# A helical minibinder against bacterial thiamine-phosphate synthase 1

Target sequence: MNLTIYLITDDKYFKDRDLFNTIEQALQGGVTAVQYRFENKTTRQMYEELVKLRELTRKYNADLVVNDRVDLALAVEADGVHIGKDDLPPEVVRKIVGDKMYIGYTANSLEEVKRAQELPVDYIGFGSIYHTSTKENYKLVGVEALKEAVKISQKPIVCIGGIMPYRVPEVVRAGCRNIAVSSGILGFADVKKAAESIKRAYQETLRMLMLMGKV

Starting binder sequence: MKLSKEERKEILEKLAEAKEELQKELKYNADKLQEGRKSGDKELMDKVNAPIADGVVIVDFIKDLQEILR

Co-folded model of the target and the binder:
Amino acid sequence: MNLTIYLITDDKYFKDRDLFNTIEQALQGGVTAVQYRFENKTTRQMYEELVKLRELTRKYNADLVVNDRVDLALAVEADGVHIGKDDLPPEVVRKIVGDKMYIGYTANSLEEVKRAQELPVDYIGFGSIYHTSTKENYKLVGVEALKEAVKISQKPIVCIGGIMPYRVPEVVRAGCRNIAVSSGILGFADVKKAAESIKRAYQETLRMLMLMGKV
Amino acid sequence: MKLSKEERKEILEKLAEAKEELQKELKYNADKLQEGRKSGDKELMDKVNAPIADGVVIVDFIKDLQEILR
């Protein structure tokens, strides 16, 4: 499981761009994992795209994660499946997938992070860290809560929500090592360079922390 | 570190000057990034993105050095 630079897809960013070419640009830029997340596609269309994405992610030795659809995750031998509060319960998903893949779970508060410690899940997506223009009913948790979530969690934390390349240093300094990004890569014209900027900000922040004896 | 009081003061002054200059550049580029986001100008966003990210890392490092040298 390598979620260091974790790309999340969204319908919004593929209206006028090819899915596979765009994701390949992101992979060339240093993305380590791709979550397939779309809301306006048929099951057959998603399956056909996931077969191709499985091959593409294997080419770059990157993880493939499927949002929500446990059946599609199994069908394409994804590395993981990601679920939220309104999806199948984590215990049910674990029973279906066994040890074949890892399970990600969404938490939107420190209390939910604490409860998720008892769930059969492998990582916790924690957000939204920053404001996002894509949702009206999101919960803003902020960086101080991220610091606390990293301290209290026995499971890897993936920070998500409004992460742009220039915000990466703050979340890394907060102790987060897995950074989920959507608009901060896909919202730019040069997707490869945007991914490179995320990777560089991550690596240089860690380098500076090590030089200062803070990690 | 076995720096003299005068050496430490000189270094702190130079760090403060560099930080101020970088923060001015960061503000300019951050304003341009917001302009690009509001207008949908992705080329402007691409142009200023890396300079902002790099500048933040450097400013954070300068702040860490200042704390050590105080």

The site on thiamine-phosphate synthase 1 ran from a loop bearing Phe188, Ala189 and Asp190, across Pro165, Tyr166 and Pro169, to Met208 and Met212. The target's Arg17, Arg173, Arg200 and Lys214 added positive charge. The 70-residue binder lay against this surface mainly through its second helix.

All structures and binding outcomes described here were computed rather than measured. Each trial edited the best binder so far, called the template. Arg17 and all residues with three-digit numbers belong to the target, and the rest to the binder.

## Trial 1: Ala18→Met

By the model's reckoning, the Ala18→Met variant bound about as well as the template. Neither side chain at this first-helix position made steady contact with the target. A salt bridge appeared elsewhere, between Glu67 and Lys214, but the edit was not kept.

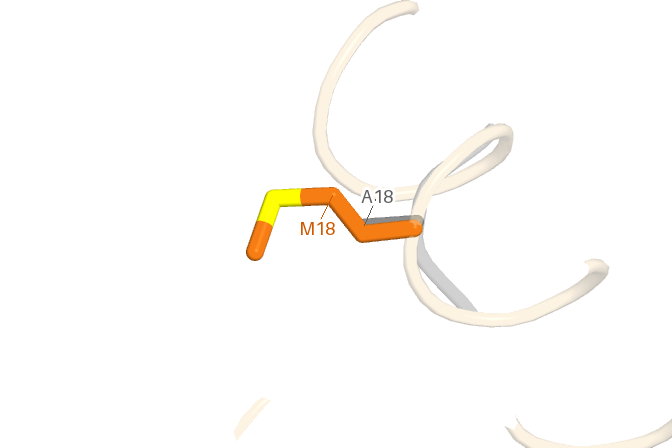
Ala18→Met, with the old side chain gray and the new one orange; target residues, otherwise blue, are too distant to be drawn. Each close-up shows one of several predicted models, with close polar atoms joined by dashes; a bond that most other predictions lack is treated as absent in the text.

## Trial 2: Asp60→Tyr

The Asp60→Tyr variant was predicted to be a far stronger binder, and it became the template. In the second helix, aspartate had rested against Arg173 alone, whereas tyrosine also reached Pro169. An aromatic ring can cover both proline and arginine, which probably explains the gain. Val57 also met Ala201, and Glu67 paired with Lys214.

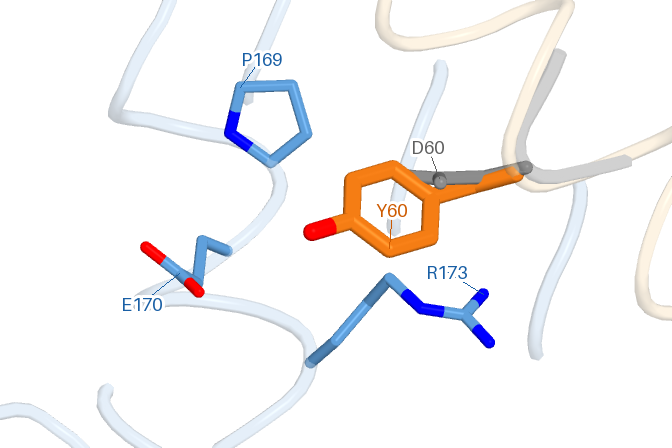
Asp60→Tyr beside target residues Pro169, Glu170 and Arg173.

## Trial 3: Asp46→His + Ile52→Val

The model suggested that Asp46→His + Ile52→Val severely hindered recognition, and both edits were dropped. In the template's second helix, Asp46 hydrogen-bonded to the backbone of Ala189 and Asp190, while Ile52 lay against Tyr166. The variant could not be placed reliably on the target. Lost hydrogen bonds and reduced packing are both plausible causes, but neither edit was tested alone.

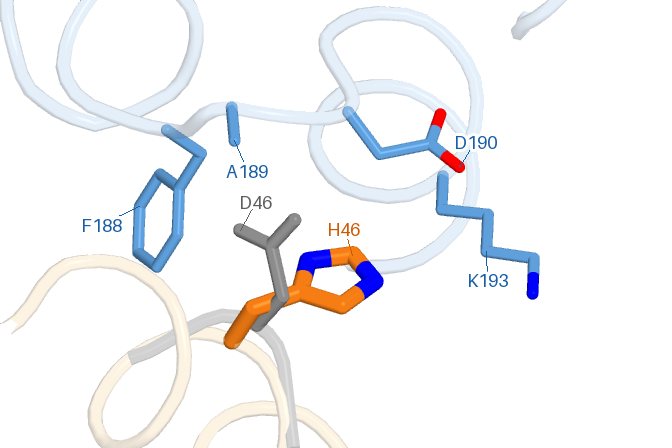
Asp46→His with target residues Phe188, Ala189, Asp190 and Lys193.

## Trial 4: Met45→Ile

With Met45→Ile, predicted binding fell sharply, so methionine stayed. Both side chains reached Phe188 from the second helix; elsewhere, Ala53 gained Tyr166 and Val57 lost Ala201. These shifts hardly explain so large a drop, though flexible methionine may fit the ring better than branched isoleucine.

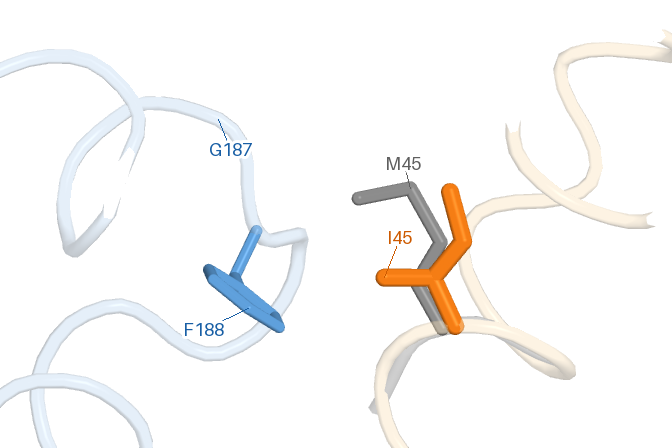
Met45→Ile beside the target's Gly187 and Phe188.

## Trial 5: Arg37→Glu + Asn49→Glu

Modelled binding under Arg37→Glu + Asn49→Glu was preserved, and the template stood. In the first helix, Glu37 removed a positive charge near Arg167 but only grazed Met164, on which arginine had rested. In the second, Glu49 retained Pro165 and Phe188 and hydrogen-bonded to Ser197. Asp46 gained a backbone hydrogen bond with Lys193 but left Phe188. Gains and losses may have cancelled.

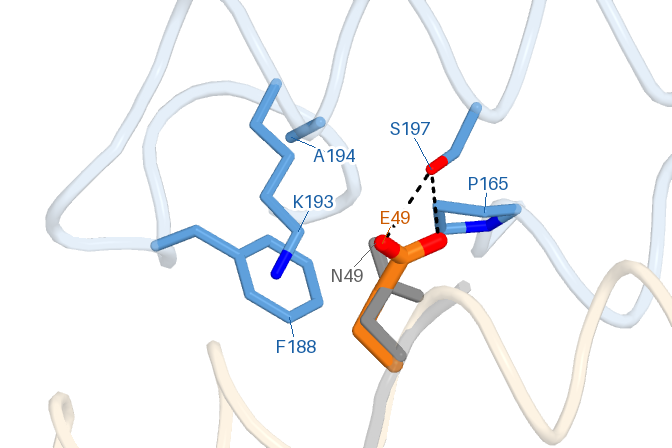
Asn49→Glu among target residues Pro165, Phe188, Lys193, Ala194 and Ser197.

## Trial 6: Arg37→Pro

The model rated Arg37→Pro a far weaker binder, and it was discarded. Position 37 lost its contact with Met164, and Val57 parted from Ala201 and Met208. Proline lacks the amide hydrogen that helices rely on, so it may have distorted the first helix.

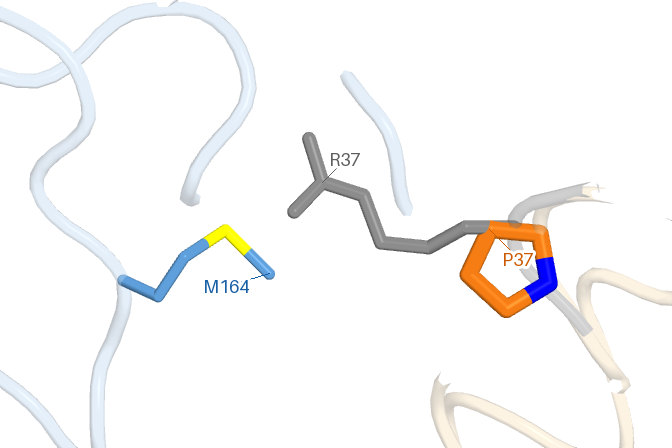
Arg37→Pro with the target's Met164.

## Trial 7: Leu33→Glu + Val57→Phe

The Leu33→Glu + Val57→Phe variant was a weaker predicted binder and was not kept. Glu33, in the first helix, set a charge against Tyr166 where leucine had offered hydrocarbon. In the second, Val57 had touched Pro169, Ala201, Glu204 and Met208, but phenylalanine retained only Glu204. Asp46, Ala53 and Val56 also lost packing while Lys42 gained some, suggesting a shifted helix. Either edit could have been responsible.

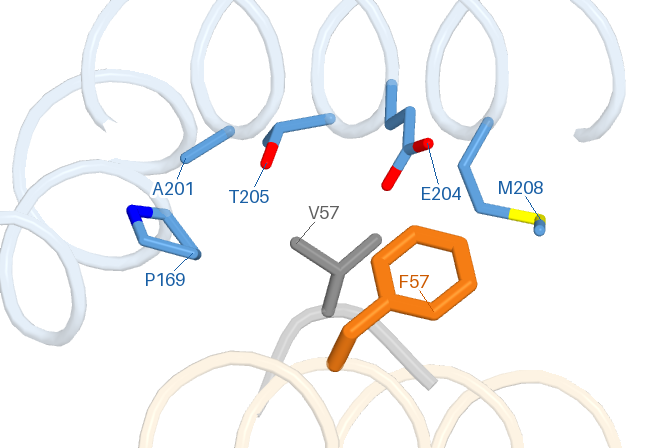
Val57→Phe among target residues Pro169, Ala201, Glu204, Thr205 and Met208.

## Trial 8: Leu65→Met

The model indicated that Leu65→Met hindered recognition, so leucine remained. Late in the second helix, Leu65 had sat against Met212, which the replacement merely brushed. Hydrophobicity alone was apparently insufficient without leucine's shape.

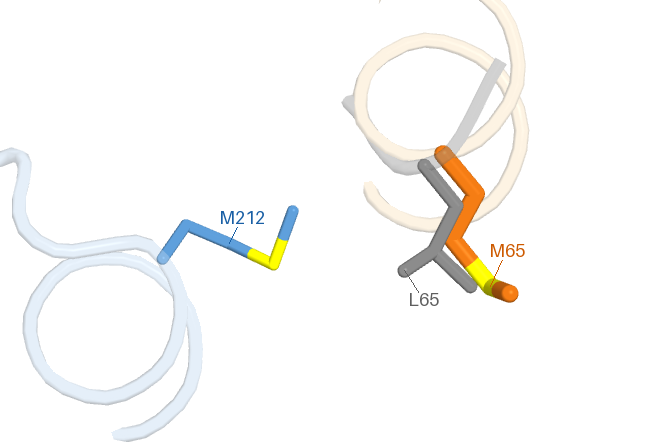
Leu65→Met beside the target's Met212.

## Trial 9: Ala53→Ile

Computed binding went down with Ala53→Ile, and the edit was set aside. Alanine, midway along the second helix, touched only Pro165; isoleucine added Tyr166, Ser197 and Ala201. Lys42 and Asn49 also gained contacts, but Val57 lost Ala201 and Glu204. The extra bulk may have propped that stretch of helix away from the target.

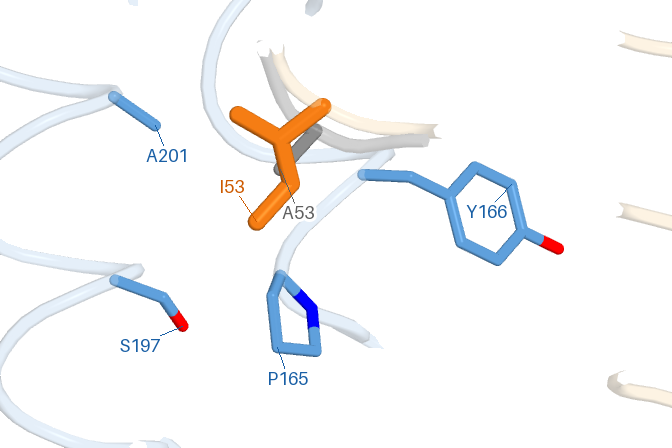
Ala53→Ile among target residues Pro165, Tyr166, Ser197 and Ala201.

## Trial 10: Met45→Tyr

Predicted binding under Met45→Tyr was greatly impaired, leaving the template unchanged. Tyrosine still met Phe188, but Asp46 lost its packing against Ala189, and Val57 lost Ala201. Since isoleucine also fared badly, this position seems to need a slender, flexible side chain.

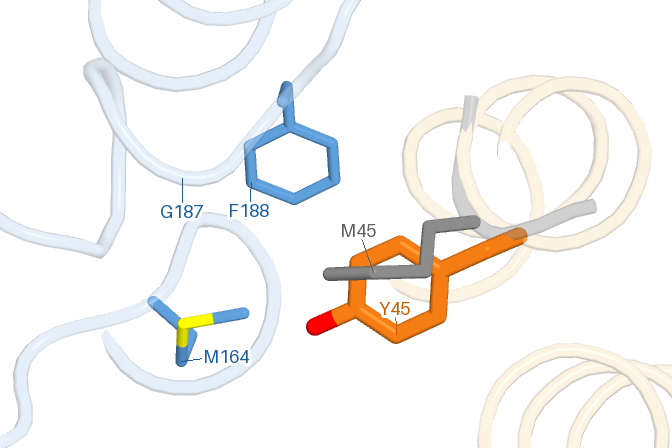
Met45→Tyr with target residues Met164, Gly187 and Phe188.

## Trial 11: Leu65→Asp + Glu67→Asp

By the model's estimate, Leu65→Asp + Glu67→Asp gave a far weaker binder, which was rejected. Leu65 had covered Met212 and nearby Glu67 had paired with Lys214, but the variant yielded no dependable binding arrangement. A charge facing methionine, a shorter reach toward lysine and aspartate's low helix propensity could each have contributed.

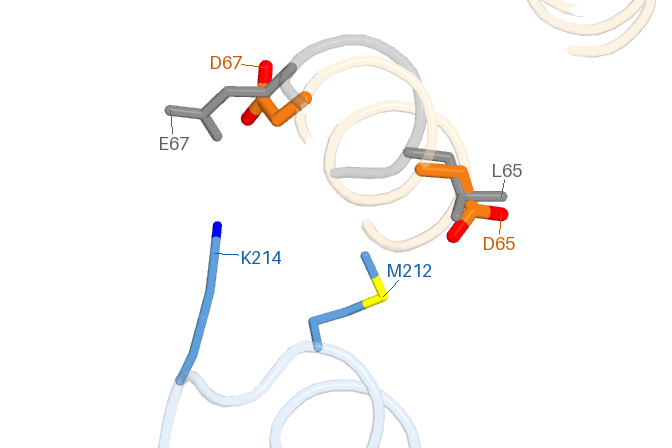
Leu65→Asp + Glu67→Asp laid onto the template's pose, beside the target's Met212 and Lys214.

## Trial 12: Ile52→Leu

The Ile52→Leu variant was a stronger binder in the model and became the template. Leucine kept the contact with Tyr166, which Ala53 now touched too, and Asn49 hydrogen-bonded to Ser197. Moving the side chain's branch away from the backbone may have let the helix settle more snugly.

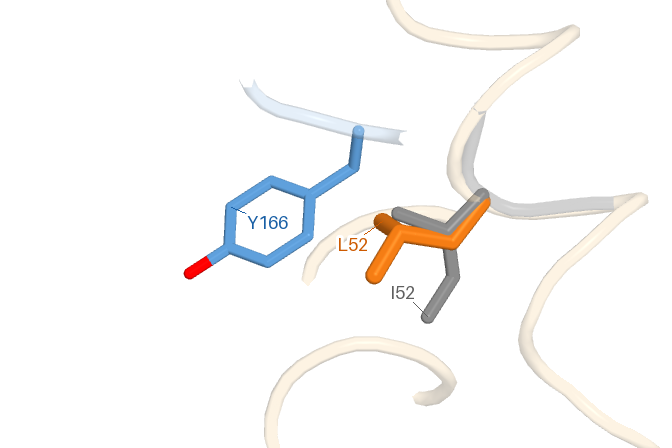
Ile52→Leu beside the target's Tyr166.

## Trial 13: Ala30→Leu + Arg37→Glu

The model suggested that Ala30→Leu + Arg37→Glu enhanced recognition, and both first-helix edits were carried forward. Leu30 reached Tyr166, where alanine had made no lasting contact. Glu37 only skimmed Met164 but removed a likely repulsion with Arg167. Elsewhere, Lys42 gained Gly187 and Phe188, while Ala53 lost Tyr166. Added packing and charge relief may both have helped; their shares were not separated.

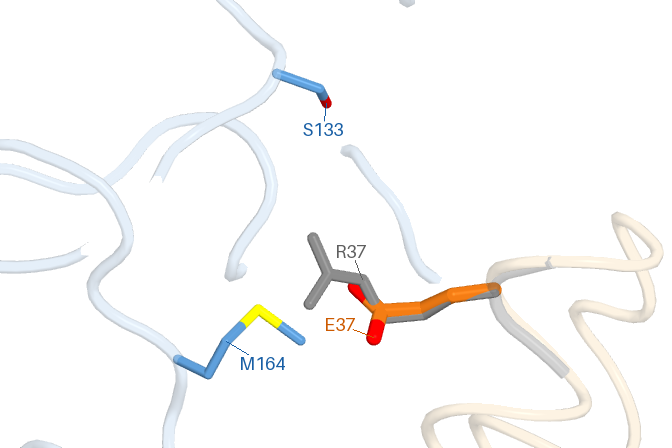
Arg37→Glu with the target's Ser133 and Met164.

## Trial 14: Ala16→Glu

With Ala16→Glu, expected binding stayed put, and alanine was retained. Neither residue at this first-helix position engaged the target steadily, so the new charge presumably had little to act on.

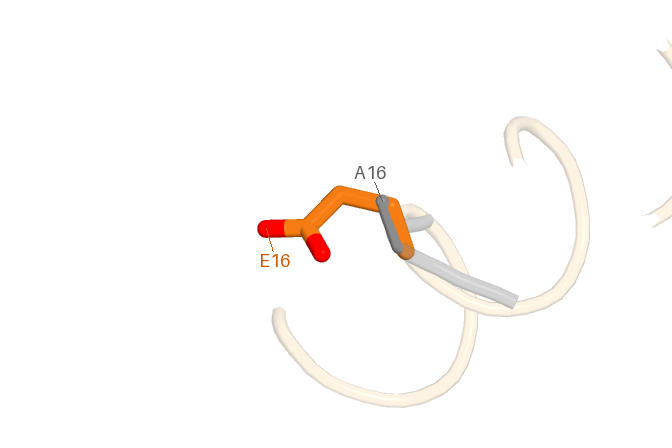
Ala16→Glu, with no target residue near enough to be drawn.

## Trial 15: Ala50→Tyr

Computed binding under Ala50→Tyr was essentially unchanged, and the edit was not adopted. From the second helix, alanine scarcely reached Arg200. Tyrosine lay against Lys193, Ser197 and Arg200 and hydrogen-bonded to the backbone of the first two. The cost of stripping water from these polar groups may have offset the new contacts.

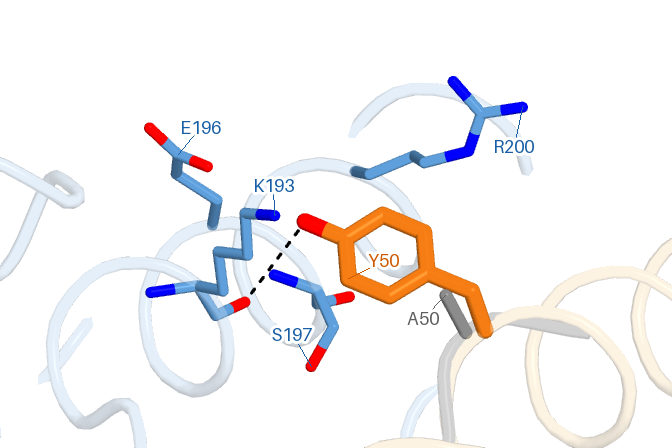
Ala50→Tyr among target residues Lys193, Glu196, Ser197 and Arg200.

## Trial 16: Leu52→Phe + Tyr60→Ile

The model judged Leu52→Phe + Tyr60→Ile a far weaker binder, and neither edit was kept. Phe52 still met Tyr166, while Ile60 held Pro169 and Arg173 but lacked tyrosine's contact with Glu170. Val57 lost Pro169, and the Glu67 bridge to Lys214 disappeared. Crowding at position 52, loss of the ring at 60, or both could account for the decline.

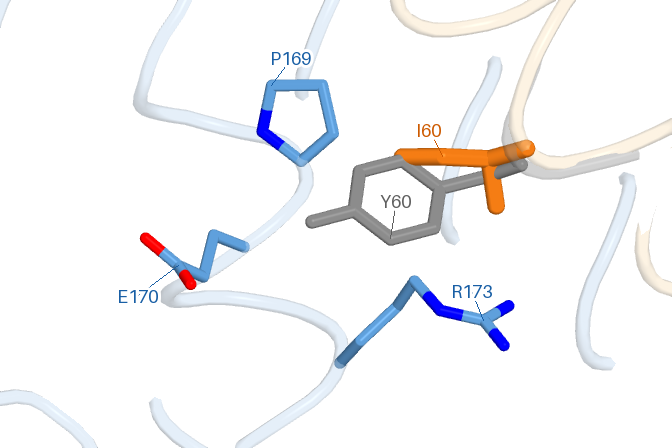
Tyr60→Ile beside target residues Pro169, Glu170 and Arg173.

## Trial 17: Lys42→Met

The Lys42→Met variant was about equal to the template in predicted binding, so lysine stayed. Early in the second helix, both residues lay along Gly187, Phe188 and Ala189. Methionine removed a like charge near the target's Arg17, but that repulsion apparently mattered little.

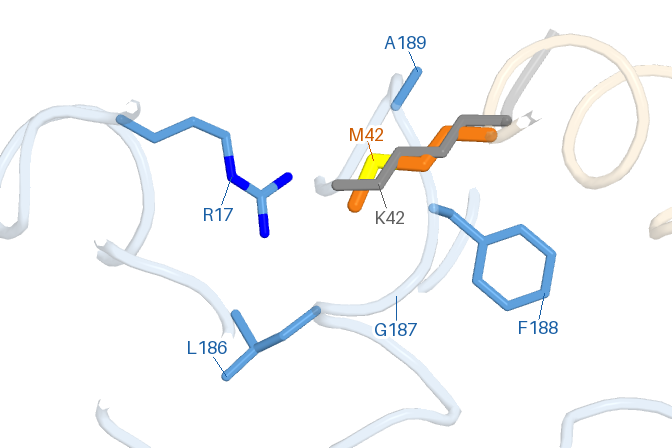
Lys42→Met with target residues Arg17, Leu186, Gly187, Phe188 and Ala189.

## Trial 18: Asp54→Asn

The model indicated that Asp54→Asn had little effect on recognition, and aspartate remained. This second-helix residue traded a salt bridge with Arg200 for a glancing contact. The bridge probably contributed little, as is common when water competes for both charges.

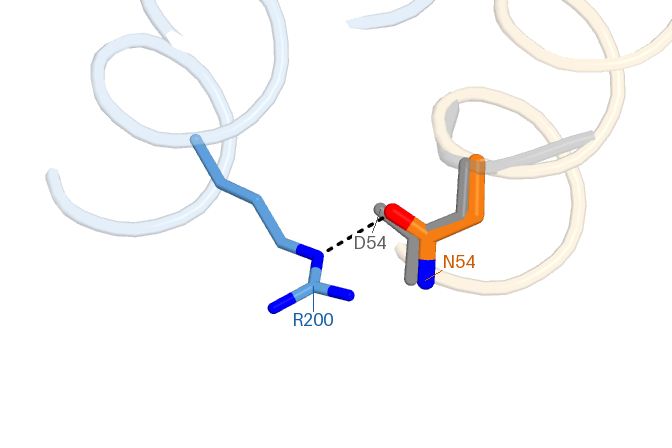
Asp54→Asn beside the target's Arg200.

## The final design

The best design was the template from trial 13. It carried Ala30→Leu + Arg37→Glu + Ile52→Leu + Asp60→Tyr, had a confidently modelled interface, and was predicted to bind far better than the starting sequence.

Final binder sequence: MKLSKEERKEILEKLAEAKEELQKELKYNLDKLQEGEKSGDKELMDKVNAPLADGVVIVYFIKDLQEILR

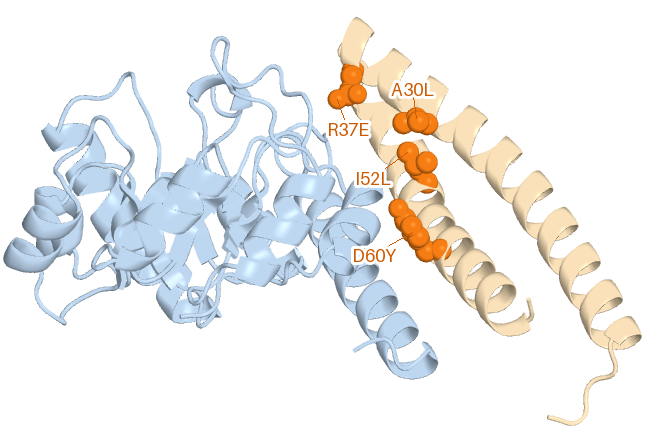
The final complex, with the target pale blue, the binder pale orange and the side chains that differ from the start as orange spheres.

## What this target wants from a binder

The predictions favored a closely fitted second helix, with tyrosine at binder position 60 over Pro169 and Arg173, leucine at 52 against Tyr166, methionine at 45 against Phe188, a small alanine at 53 against Pro165, and leucine at 65 against Met212. In the first helix, they favored Leu30 and Glu37 as a pair.

Asp46 at the target's loop, nonpolar Leu33 and Val57, and Glu67 opposite Lys214 appear worth keeping, although each was changed only alongside another edit. Positions 16, 18, 42, 50 and 54 tolerated the replacements tried, without benefit.

The predictions disfavored proline at 37, a branched or aromatic residue at 45, extra bulk at 53, and aspartates at 65 and 67 together. Across this surface, side-chain shape appeared to matter more than simply adding contacts.